# Tuning a minibinder against a Dyadobacter nucleotidyltransferase domain

The target is a nucleotidyltransferase domain-containing protein from Dyadobacter.

Target sequence: MSNRKIPESVARLTEDFITHVDKLHGERLDKVILYGSYARGEERIDSDVDYLVILNDDEIRTFKEISNLSPVTFELSIQYSVSVSAIPVSKSKFMQEWSPLYHNVRNEGIVI

Starting binder: QEEEEEEEEEEEMEEFLRKLEKNAQKSLRKLLKEPGASDEQIVKLIRSFARLLLFFMEERKEERQ

Predicted complex (target, then binder):
């Protein structure tokens, strides 16, 4: 994980995102990780804001969880005029499986 | 058994796409009712929707490999 701080440009958006996700998932929520260009300090004006949502569930139905998250990310994209993405994953899958995405999140991600 | 699983997957994928479209449409309708709605907000909503579609399509490709 990165020791970088959340860029100020997305601090309020990130607080709002966490608030919505916490309300949606409750105790299922393990943590949220910011990744991508904002986490690397390489963001541009048209960059996406990328979050990984780690859930305590042993298994999740990924696309069902995405459907549940999309009202939140769509609303925040409108409110902040930036494309917001959130991908849910179980803690076990994130910790145990390798993918280019999970590799990058582990290296560059900022735990919120 | 394999045919039933394929039909269930196709139904779940269709449900996902329909739900995602419904959510995007709801957000767009809400935005268009607000005074001062901008083209940029519409573009960003569309981009968020499109990125989820791309993620979905890429996940399907990986399952077939």
């Amino acid at each position: 994980m990165s020791n970088r701080k959340i860029p100020e440009s997305v601090a309020r958006l990130t607080e709002d995102f966490i608030t919505h996700v916490d309300k949606l998932h409750g105790e299922r929520l393990d943590k949220v990780i910011l990744y991508g260009s904002y986490a690397r300090g390489e963001e541009r004006i048209d960059s996406d804001v990328d979050y990984l949502v780690i859930l305590n569930d042993d298994e999740i139905r990924t696309f069902k969880e995405i459907s549940n998250l999309s009202p939140v990310t769509f609303e925040l994209s409108i409110q902040y005029s930036v494309s917001v993405s959130a991908i849910p994953v179980s803690k076990s899958k994130f910790m145990q499986e390798w993918s280019p995405l999970y590799h990058n999140v582990r290296n560059e991600g900022i735990v919120i | 058994q394999e045919e039933e699983e394929e039909e269930e997957e196709e139904e779940e994928m269709e449900e996902f796409l329909r739900k995602l479209e419904k959510n995007a449409q709801k957000s767009l309708r809400k935005l268009l009712k607000e005074p001062g709605a901008s083209d940029e907000q519409i573009v960003k909503l569309i981009r968020s929707f499109a990125r989820l579609l791309l993620f979905f399509m890429e996940e399907r490709k990986e399952e077939r490999q």

All structures and binding effects here are computed predictions, not measurements.

## Round 1: Lys44Arg and Phe55Thr

On the binder's second helix, Lys44 rests against the target's Ser81 and Val82, and Phe55 against its Phe63, Ile66 and Ile87. Once Lys44Arg and Phe55Thr are adopted, the binder is predicted to bind much more loosely.

No reliable bound structure emerges. Arginine keeps lysine's charge, so the likelier problem is small, polar threonine leaving a hydrophobic patch uncovered. The starting sequence remains the working design.

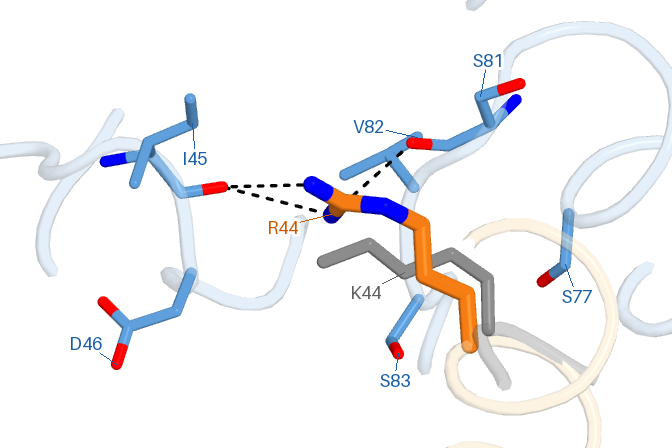
Lys44Arg near target Ser81, Val82 and Ser83, with the old side chain gray, the new one orange and target residues blue. The close-ups each come from a single predicted structure, whose polar contacts are dashed; the description keeps to bonds found in a majority of the models.

## Round 2: Glu40Gln and Arg51Gln

Let's talk about Glu40Gln and Arg51Gln. Binder Glu40 only grazes target Ser81, while Arg51 forms salt bridges with target Asp48 and Asp50. The pair hurts predicted binding badly.

Gln40 finds no lasting partner, and Gln51 manages just a hydrogen bond to Asp48. Losing a positive charge beside the aspartates probably explains much of the drop. Neither swap stays.

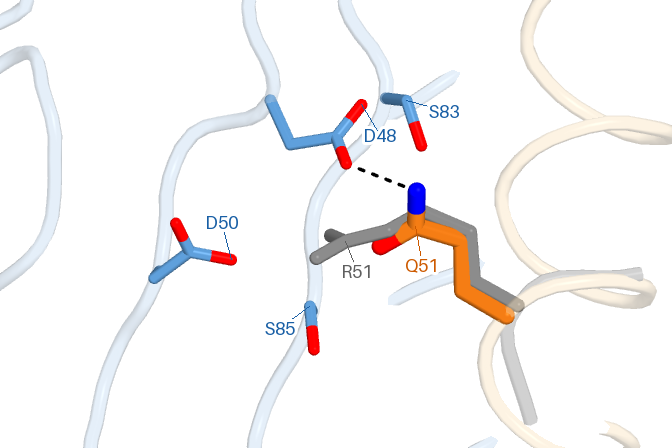
Arg51Gln beside target Asp48 and Asp50.

## Round 3: Lys19Asp and Glu40Arg

Lys19, on the binder's first helix, leans on target Ser67, and Glu40 sits at the edge of target Ser81. According to the prediction, Lys19Asp and Glu40Arg make the binder better at holding the target.

Arg40 packs against Ser81 and hydrogen-bonds to the backbone of the target's Ile45 and Ser81. Asp19 only brushes target Lys64 and Ser67, though its charge complements the lysine. Arginine's long reach to the loops looks useful, but the swaps share the credit, and both join the working design.

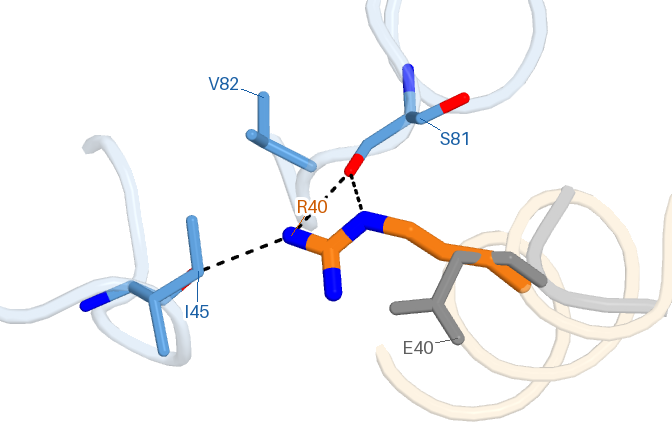
Glu40Arg with target Ile45, Ser81 and Val82.

## Round 4: Ser48Gln and Arg51Ala

Binder Ser48 tucks against target Phe74 and hydrogen-bonds to Ser77, Ser83 and the Val84 backbone. Arg51 pairs with the target's aspartates. With Ser48Gln and Arg51Ala in place, modelled binding is far looser.

Gln48 keeps most of serine's partners, but Ala51 reaches nothing, and binder Arg40 and Gln41 lose backbone bonds to the target. The missing salt bridges are a likely cause, perhaps compounded by glutamine's bulk. Both swaps are dropped.

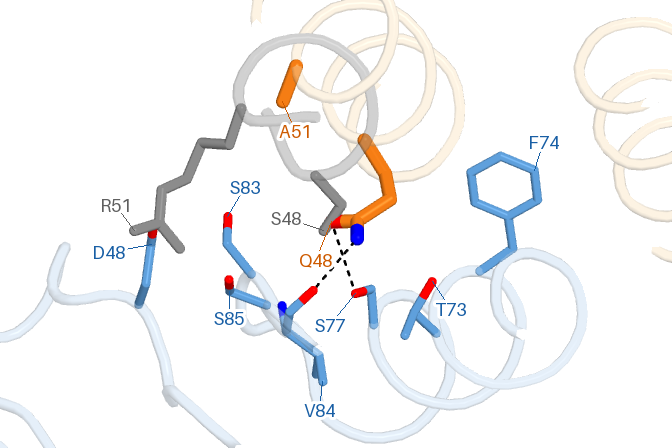
Ser48Gln and Arg51Ala among target Asp48, Phe74, Ser77 and Val84.

## Round 5: Ser48Ala and Arg51Gln

Consider Ser48Ala and Arg51Gln, which replace the same hydrogen-bonding serine and salt-bridging arginine. They hurt predicted binding.

Ala48 still touches target Phe74 but has no hydroxyl to offer, and Gln51 again makes only a hydrogen bond to target Asp48. Both losses plausibly count, so the working design keeps its serine and arginine.

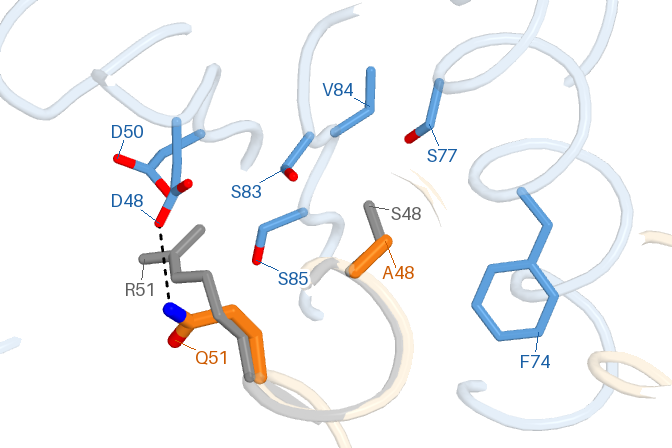
Ser48Ala and Arg51Gln near target Asp48, Asp50, Phe74 and Ser83.

## Round 6: Gln41Ser and Leu45Ala

Binder Gln41 lies against target Ile78 and bonds to its backbone, while Leu45 covers Phe74 and Ile78. The prediction says Gln41Ser and Leu45Ala make the binder much worse at holding the target.

The binder cannot be placed with any certainty. Shortening both side chains presumably leaves a gap over this hydrophobic face of the target helix. The pair is set aside.

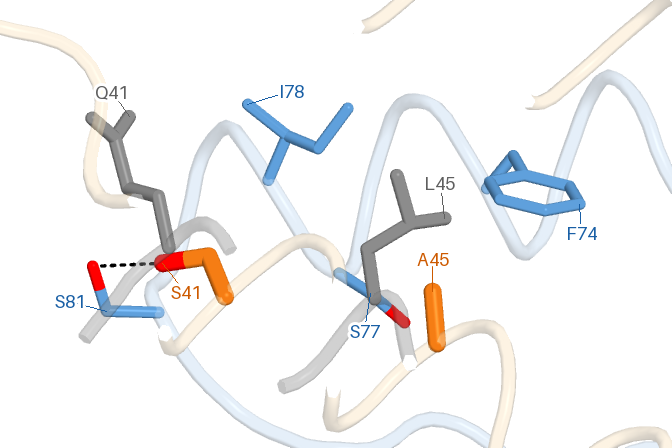
Gln41Ser and Leu45Ala facing target Phe74 and Ile78.

## Round 7: Glu12Asp and Phe16Tyr

On the first helix, Glu12 forms a salt bridge with target Arg61, and Phe16 packs against target Phe63 and Ile66. Once Glu12Asp and Phe16Tyr are adopted, the binder is expected to bind more loosely.

Asp12 keeps the bridge. Tyr16 still meets Phe63 and gains contacts with target Arg61, Lys64 and Ser67, but leaves Ile66. Binder Ser48 also loses its bonds to target Ser77 and Ser83. The new hydroxyl may draw the ring out of its hydrophobic seat. Neither swap is kept.

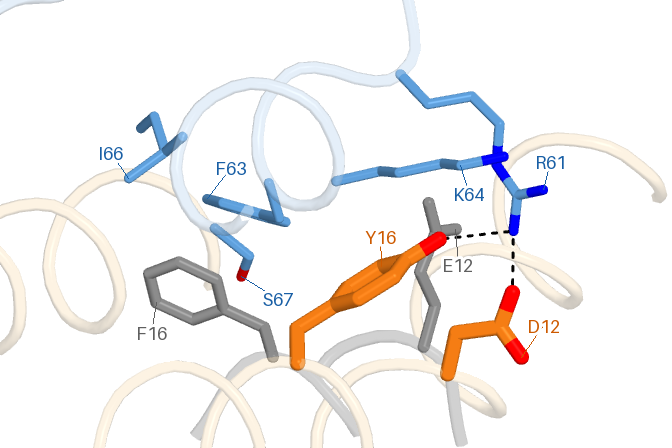
Phe16Tyr and Glu12Asp with target Arg61, Phe63, Lys64 and Ile66.

## Round 8: Leu31Thr and Arg47Asn

Let's talk about Leu31Thr and Arg47Asn. Binder Leu31 touches target Ile78, and Arg47 lies on target Ser83 while forming a salt bridge with Asp48. Predicted binding suffers heavily.

Thr31 still reaches Ile78, and Asn47 hydrogen-bonds to both of arginine's partners. Neutral bonds seem a poor substitute for charge at this acidic loop, although threonine's smaller hydrophobic surface may also matter. The working design is unchanged.

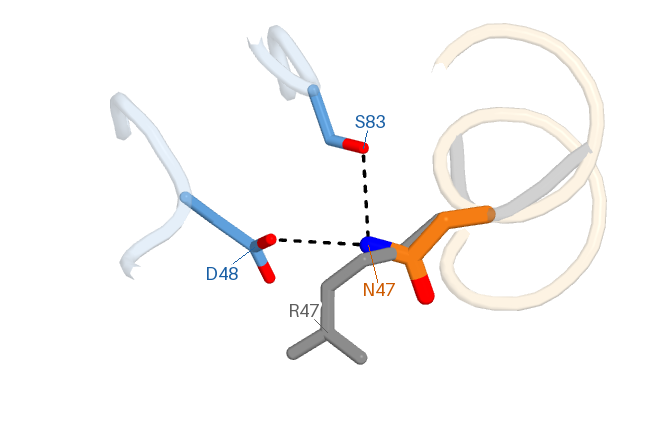
Arg47Asn next to target Asp48 and Ser83.

## Round 9: Asn23Trp and Lys44Tyr

Binder Asn23 hydrogen-bonds to target Ser70 and the Ser67 backbone, and touches Pro71 and Phe74. Lys44 runs along the target's Ser81 to Ser83 loop. According to the prediction, Asn23Trp and Lys44Tyr leave the binder far worse at holding the target.

There is no trustworthy complex to inspect. Tryptophan is unlikely to reproduce asparagine's compact bonding, and a stiff tyrosine may fit the loop poorly. Both are discarded.

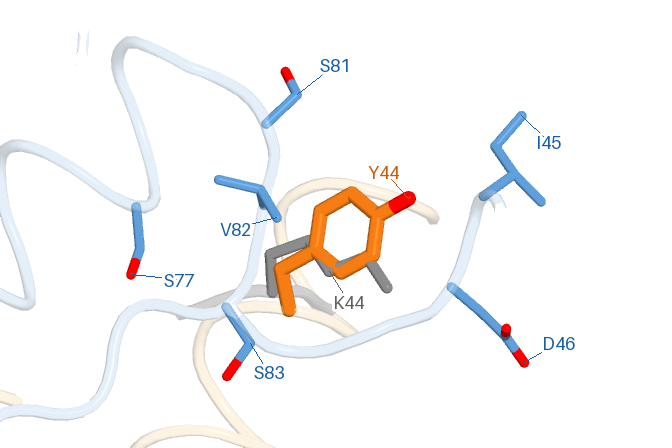
Lys44Tyr by target Ser81, Val82 and Ser83.

## Round 10: Arg40His and Ser48Asp

Binder Arg40 grips the backbone of target Ile45 and Ser81, and Ser48 bonds to target Ser77, Ser83 and Val84. After Arg40His and Ser48Asp, computed binding is much looser.

His40 falls out of contact. The binder's new aspartate bonds to the serines but not Val84, and binder Arg47 loses its salt bridge to the target's Asp48. Histidine is probably too short, and the added negative charge may disturb the nearby pairing. Neither carries forward.

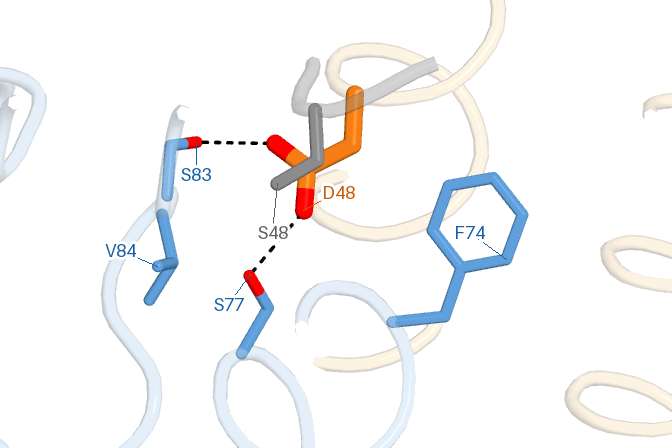
Ser48Asp amid target Phe74, Ser77, Ser83 and Val84.

## Round 11: Glu15Asn and Leu45Tyr

Take Glu15Asn and Leu45Tyr. Binder Glu15 lightly touches target Lys64, while Leu45 sits on target Phe74 and Ile78. Together the swaps do severe harm to predicted binding.

The bound arrangement becomes uncertain. Tyrosine may be too large for leucine's space, and asparagine gives up a favorable charge near Lys64. The working design stands.

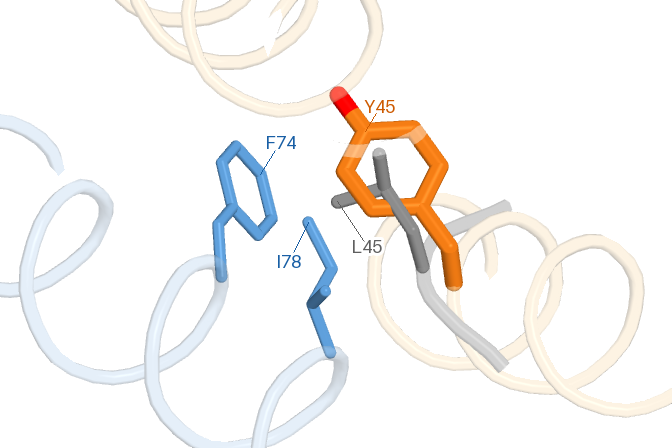
Leu45Tyr against target Phe74 and Ile78.

## Round 12: Leu20Gln and Lys30Arg

On the first helix, Leu20 packs against target Phe74, and Lys30 forms a salt bridge with target Glu75. The prediction has Leu20Gln and Lys30Arg making the binder worse at holding the target.

Arg30 preserves the bridge. Gln20 abandons Phe74 for hydrogen bonds to target Ser67 and Ser70, which likely fail to repay the lost hydrophobic packing. This pair is not kept.

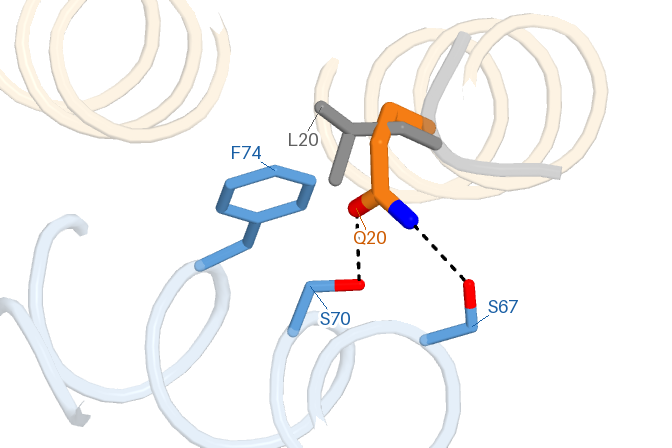
Leu20Gln with target Ser67, Ser70 and Phe74.

## Round 13: Ser27Thr and Phe55Ala

Binder Ser27 skims target Phe74, Glu75 and Ile78, and Phe55 fills the patch of target Phe63, Ile66 and Ile87. Once Ser27Thr and Phe55Ala are adopted, the binder is predicted to bind far more loosely.

Thr27 gains packing against Phe74 and Ile78, but Ala55 no longer reaches the target. As in round 1, removing the large ring is the likelier cause. Both swaps go.

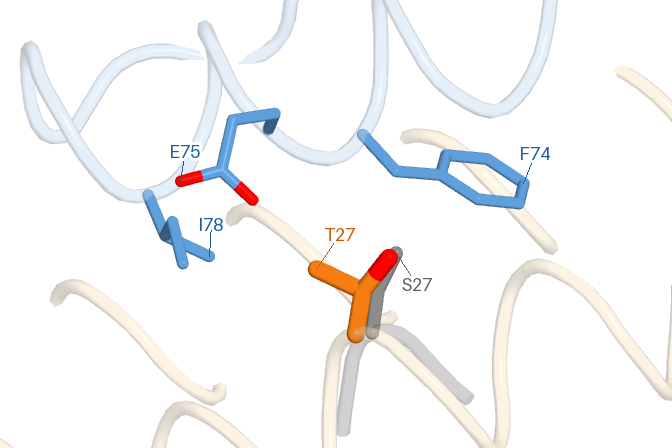
Ser27Thr near target Phe74, Glu75 and Ile78.

## Round 14: Lys30Arg and Arg60Ile

Let's talk about Lys30Arg and Arg60Ile. Binder Lys30 pairs with target Glu75, while Arg60 has no regular contact with the target. The combination helps predicted binding.

Arg30 keeps the packing and salt bridge, and binder Ser27 gains a hydrogen bond to Glu75, though Ser48 loses side-chain bonds to target Ser77 and Ser83. Ile60 stays off the interface. The contacts do not clearly explain the gain or say which swap earns it. Both enter the working design.

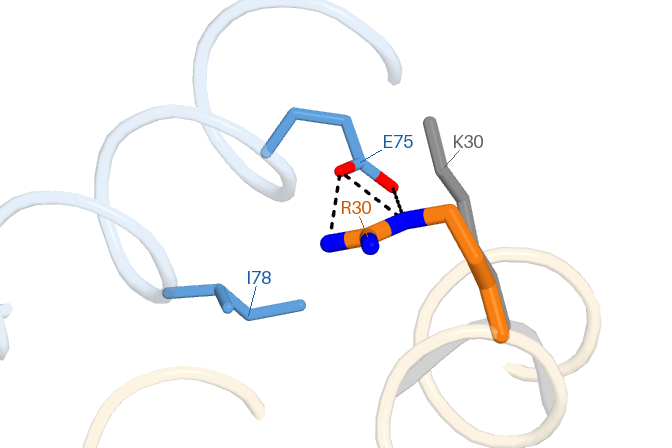
Lys30Arg beside target Glu75 and Ile78.

## Round 15: Asn23Thr and Ser48Asp

Binder Asn23 bonds to target Ser67 and Ser70, and Ser48 nestles by target Phe74, Ser83 and Val84. According to the prediction, Asn23Thr and Ser48Asp make the binder much worse at holding the target.

No convincing complex forms. Threonine may fall short of asparagine's partners, and aspartate again puts a charge into a snug, neutral site. Neither is retained.

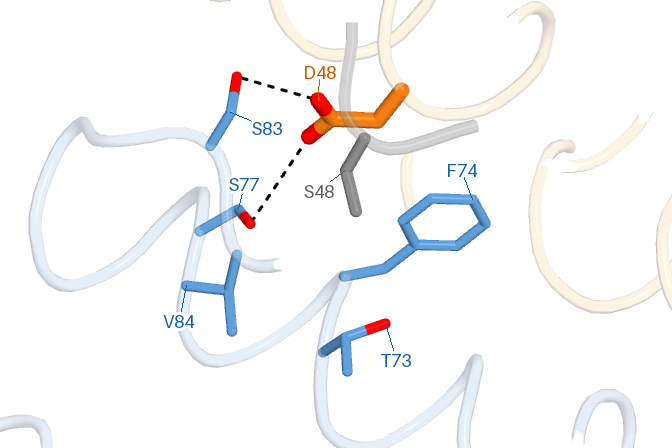
Ser48Asp surrounded by target Thr73, Phe74, Ser77, Ser83 and Val84.

## Round 16: Leu20Ile and Leu45Ile

Binder Leu20 and Leu45 both press on target Phe74, and Leu45 also meets Ile78. With Leu20Ile and Leu45Ile adopted, the binder is expected to bind more loosely.

The isoleucine at 45 keeps its partners, but Ile20 now hardly reaches Phe74. Binder Phe55 slips off target Phe63, and Asp19 loses the salt bridge it makes with target Lys64 in the working design. Shape seems to matter here, since isoleucine is just as hydrophobic but branches closer to the backbone. The leucines stay.

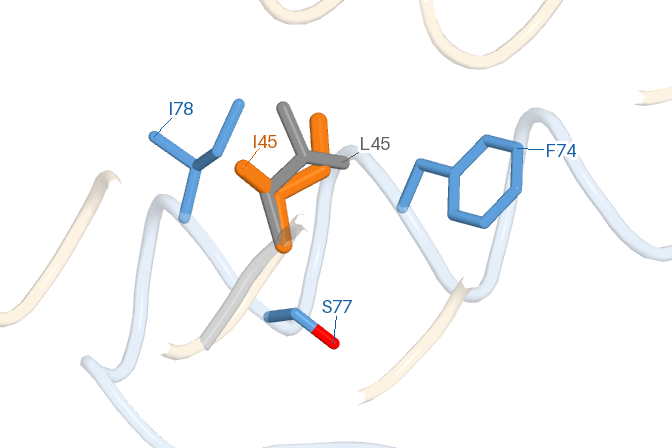
Leu45Ile facing target Phe74, Ser77 and Ile78.

## Round 17: Phe16Met and Arg51Glu

Now for Phe16Met and Arg51Glu. Binder Phe16 covers target Phe63 and Ile66, and Arg51 bridges target Asp48 and Asp50. These swaps sharply reduce predicted binding.

The binder has no dependable position on the target. Glutamate should repel the aspartates, which fits the losses in every earlier round that removes Arg51, and methionine may cover less than the ring does. Both are rejected.

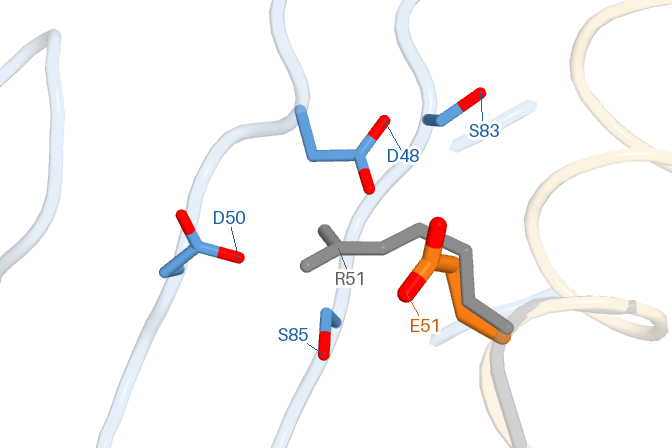
Arg51Glu opposite target Asp48 and Asp50.

## Round 18: Arg30Lys and Leu45Trp

Binder Arg30 pairs with target Glu75, and Leu45 lies across target Phe74 and Ile78. By the prediction, Arg30Lys and Leu45Trp make the binder far worse at holding the target.

The modelled complex is too uncertain to read. Lysine at 30 is tolerated in earlier designs, so crowding by tryptophan is the stronger suspect. Neither swap is taken up.

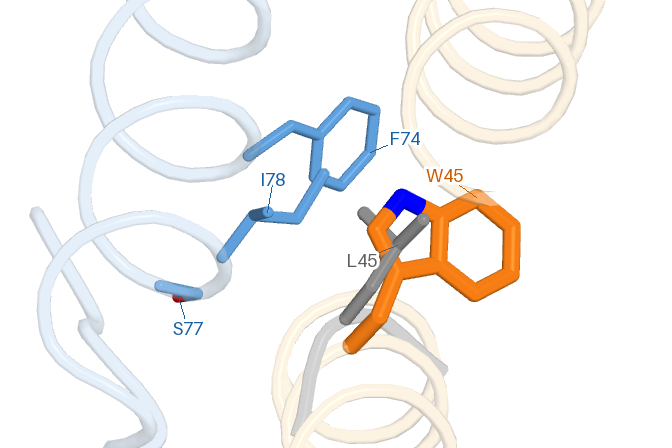
Leu45Trp by target Phe74, Ser77 and Ile78.

## The resulting design

The best design comes from round 14 and carries Lys19Asp, Lys30Arg, Glu40Arg and Arg60Ile. It is predicted to bind better than the start, with a confidently modelled interface.

Final binder: QEEEEEEEEEEEMEEFLRDLEKNAQKSLRRLLKEPGASDRQIVKLIRSFARLLLFFMEEIKEERQ

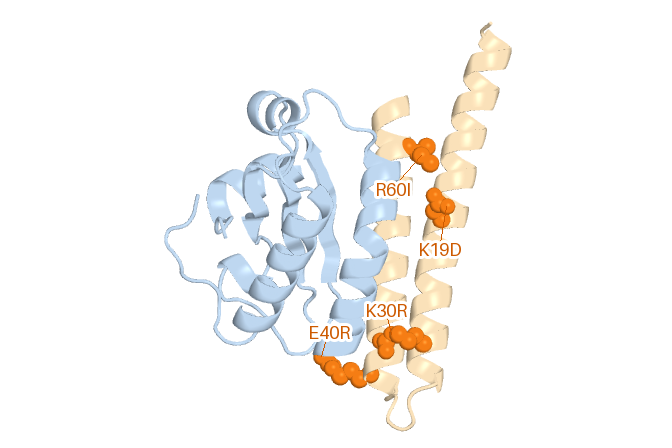
The whole final complex, with the target pale blue, the binder pale orange and side chains that differ from the start as orange spheres.

## What this target wants

Because the swaps come in pairs, preferences at single positions are inferences. The predictions favor close-fitting hydrophobic cover: leucines at binder positions 20 and 45 over target Phe74 and Ile78, and phenylalanines at 16 and 55 over the patch around target Phe63 and Ile66.

Around that core, they favor arginines at binder positions 47 and 51 for the target's aspartates, an arginine at 40 to reach its loop backbone, and a positive residue at 30 for its Glu75. Acidic residues at 12, 15 and 19 complement target Arg61 and Lys64. Compact hydrogen bonders, the binder's Asn23 and Ser48, suit the snug spots beside target Phe74.

The predictions argue against shrinking binder Phe55, making Leu45 much smaller or larger, putting an acid at 48, and removing the positive charge at 47 or 51. New hydrogen bonds do not appear to make up for lost salt bridges or hydrophobic packing on this surface.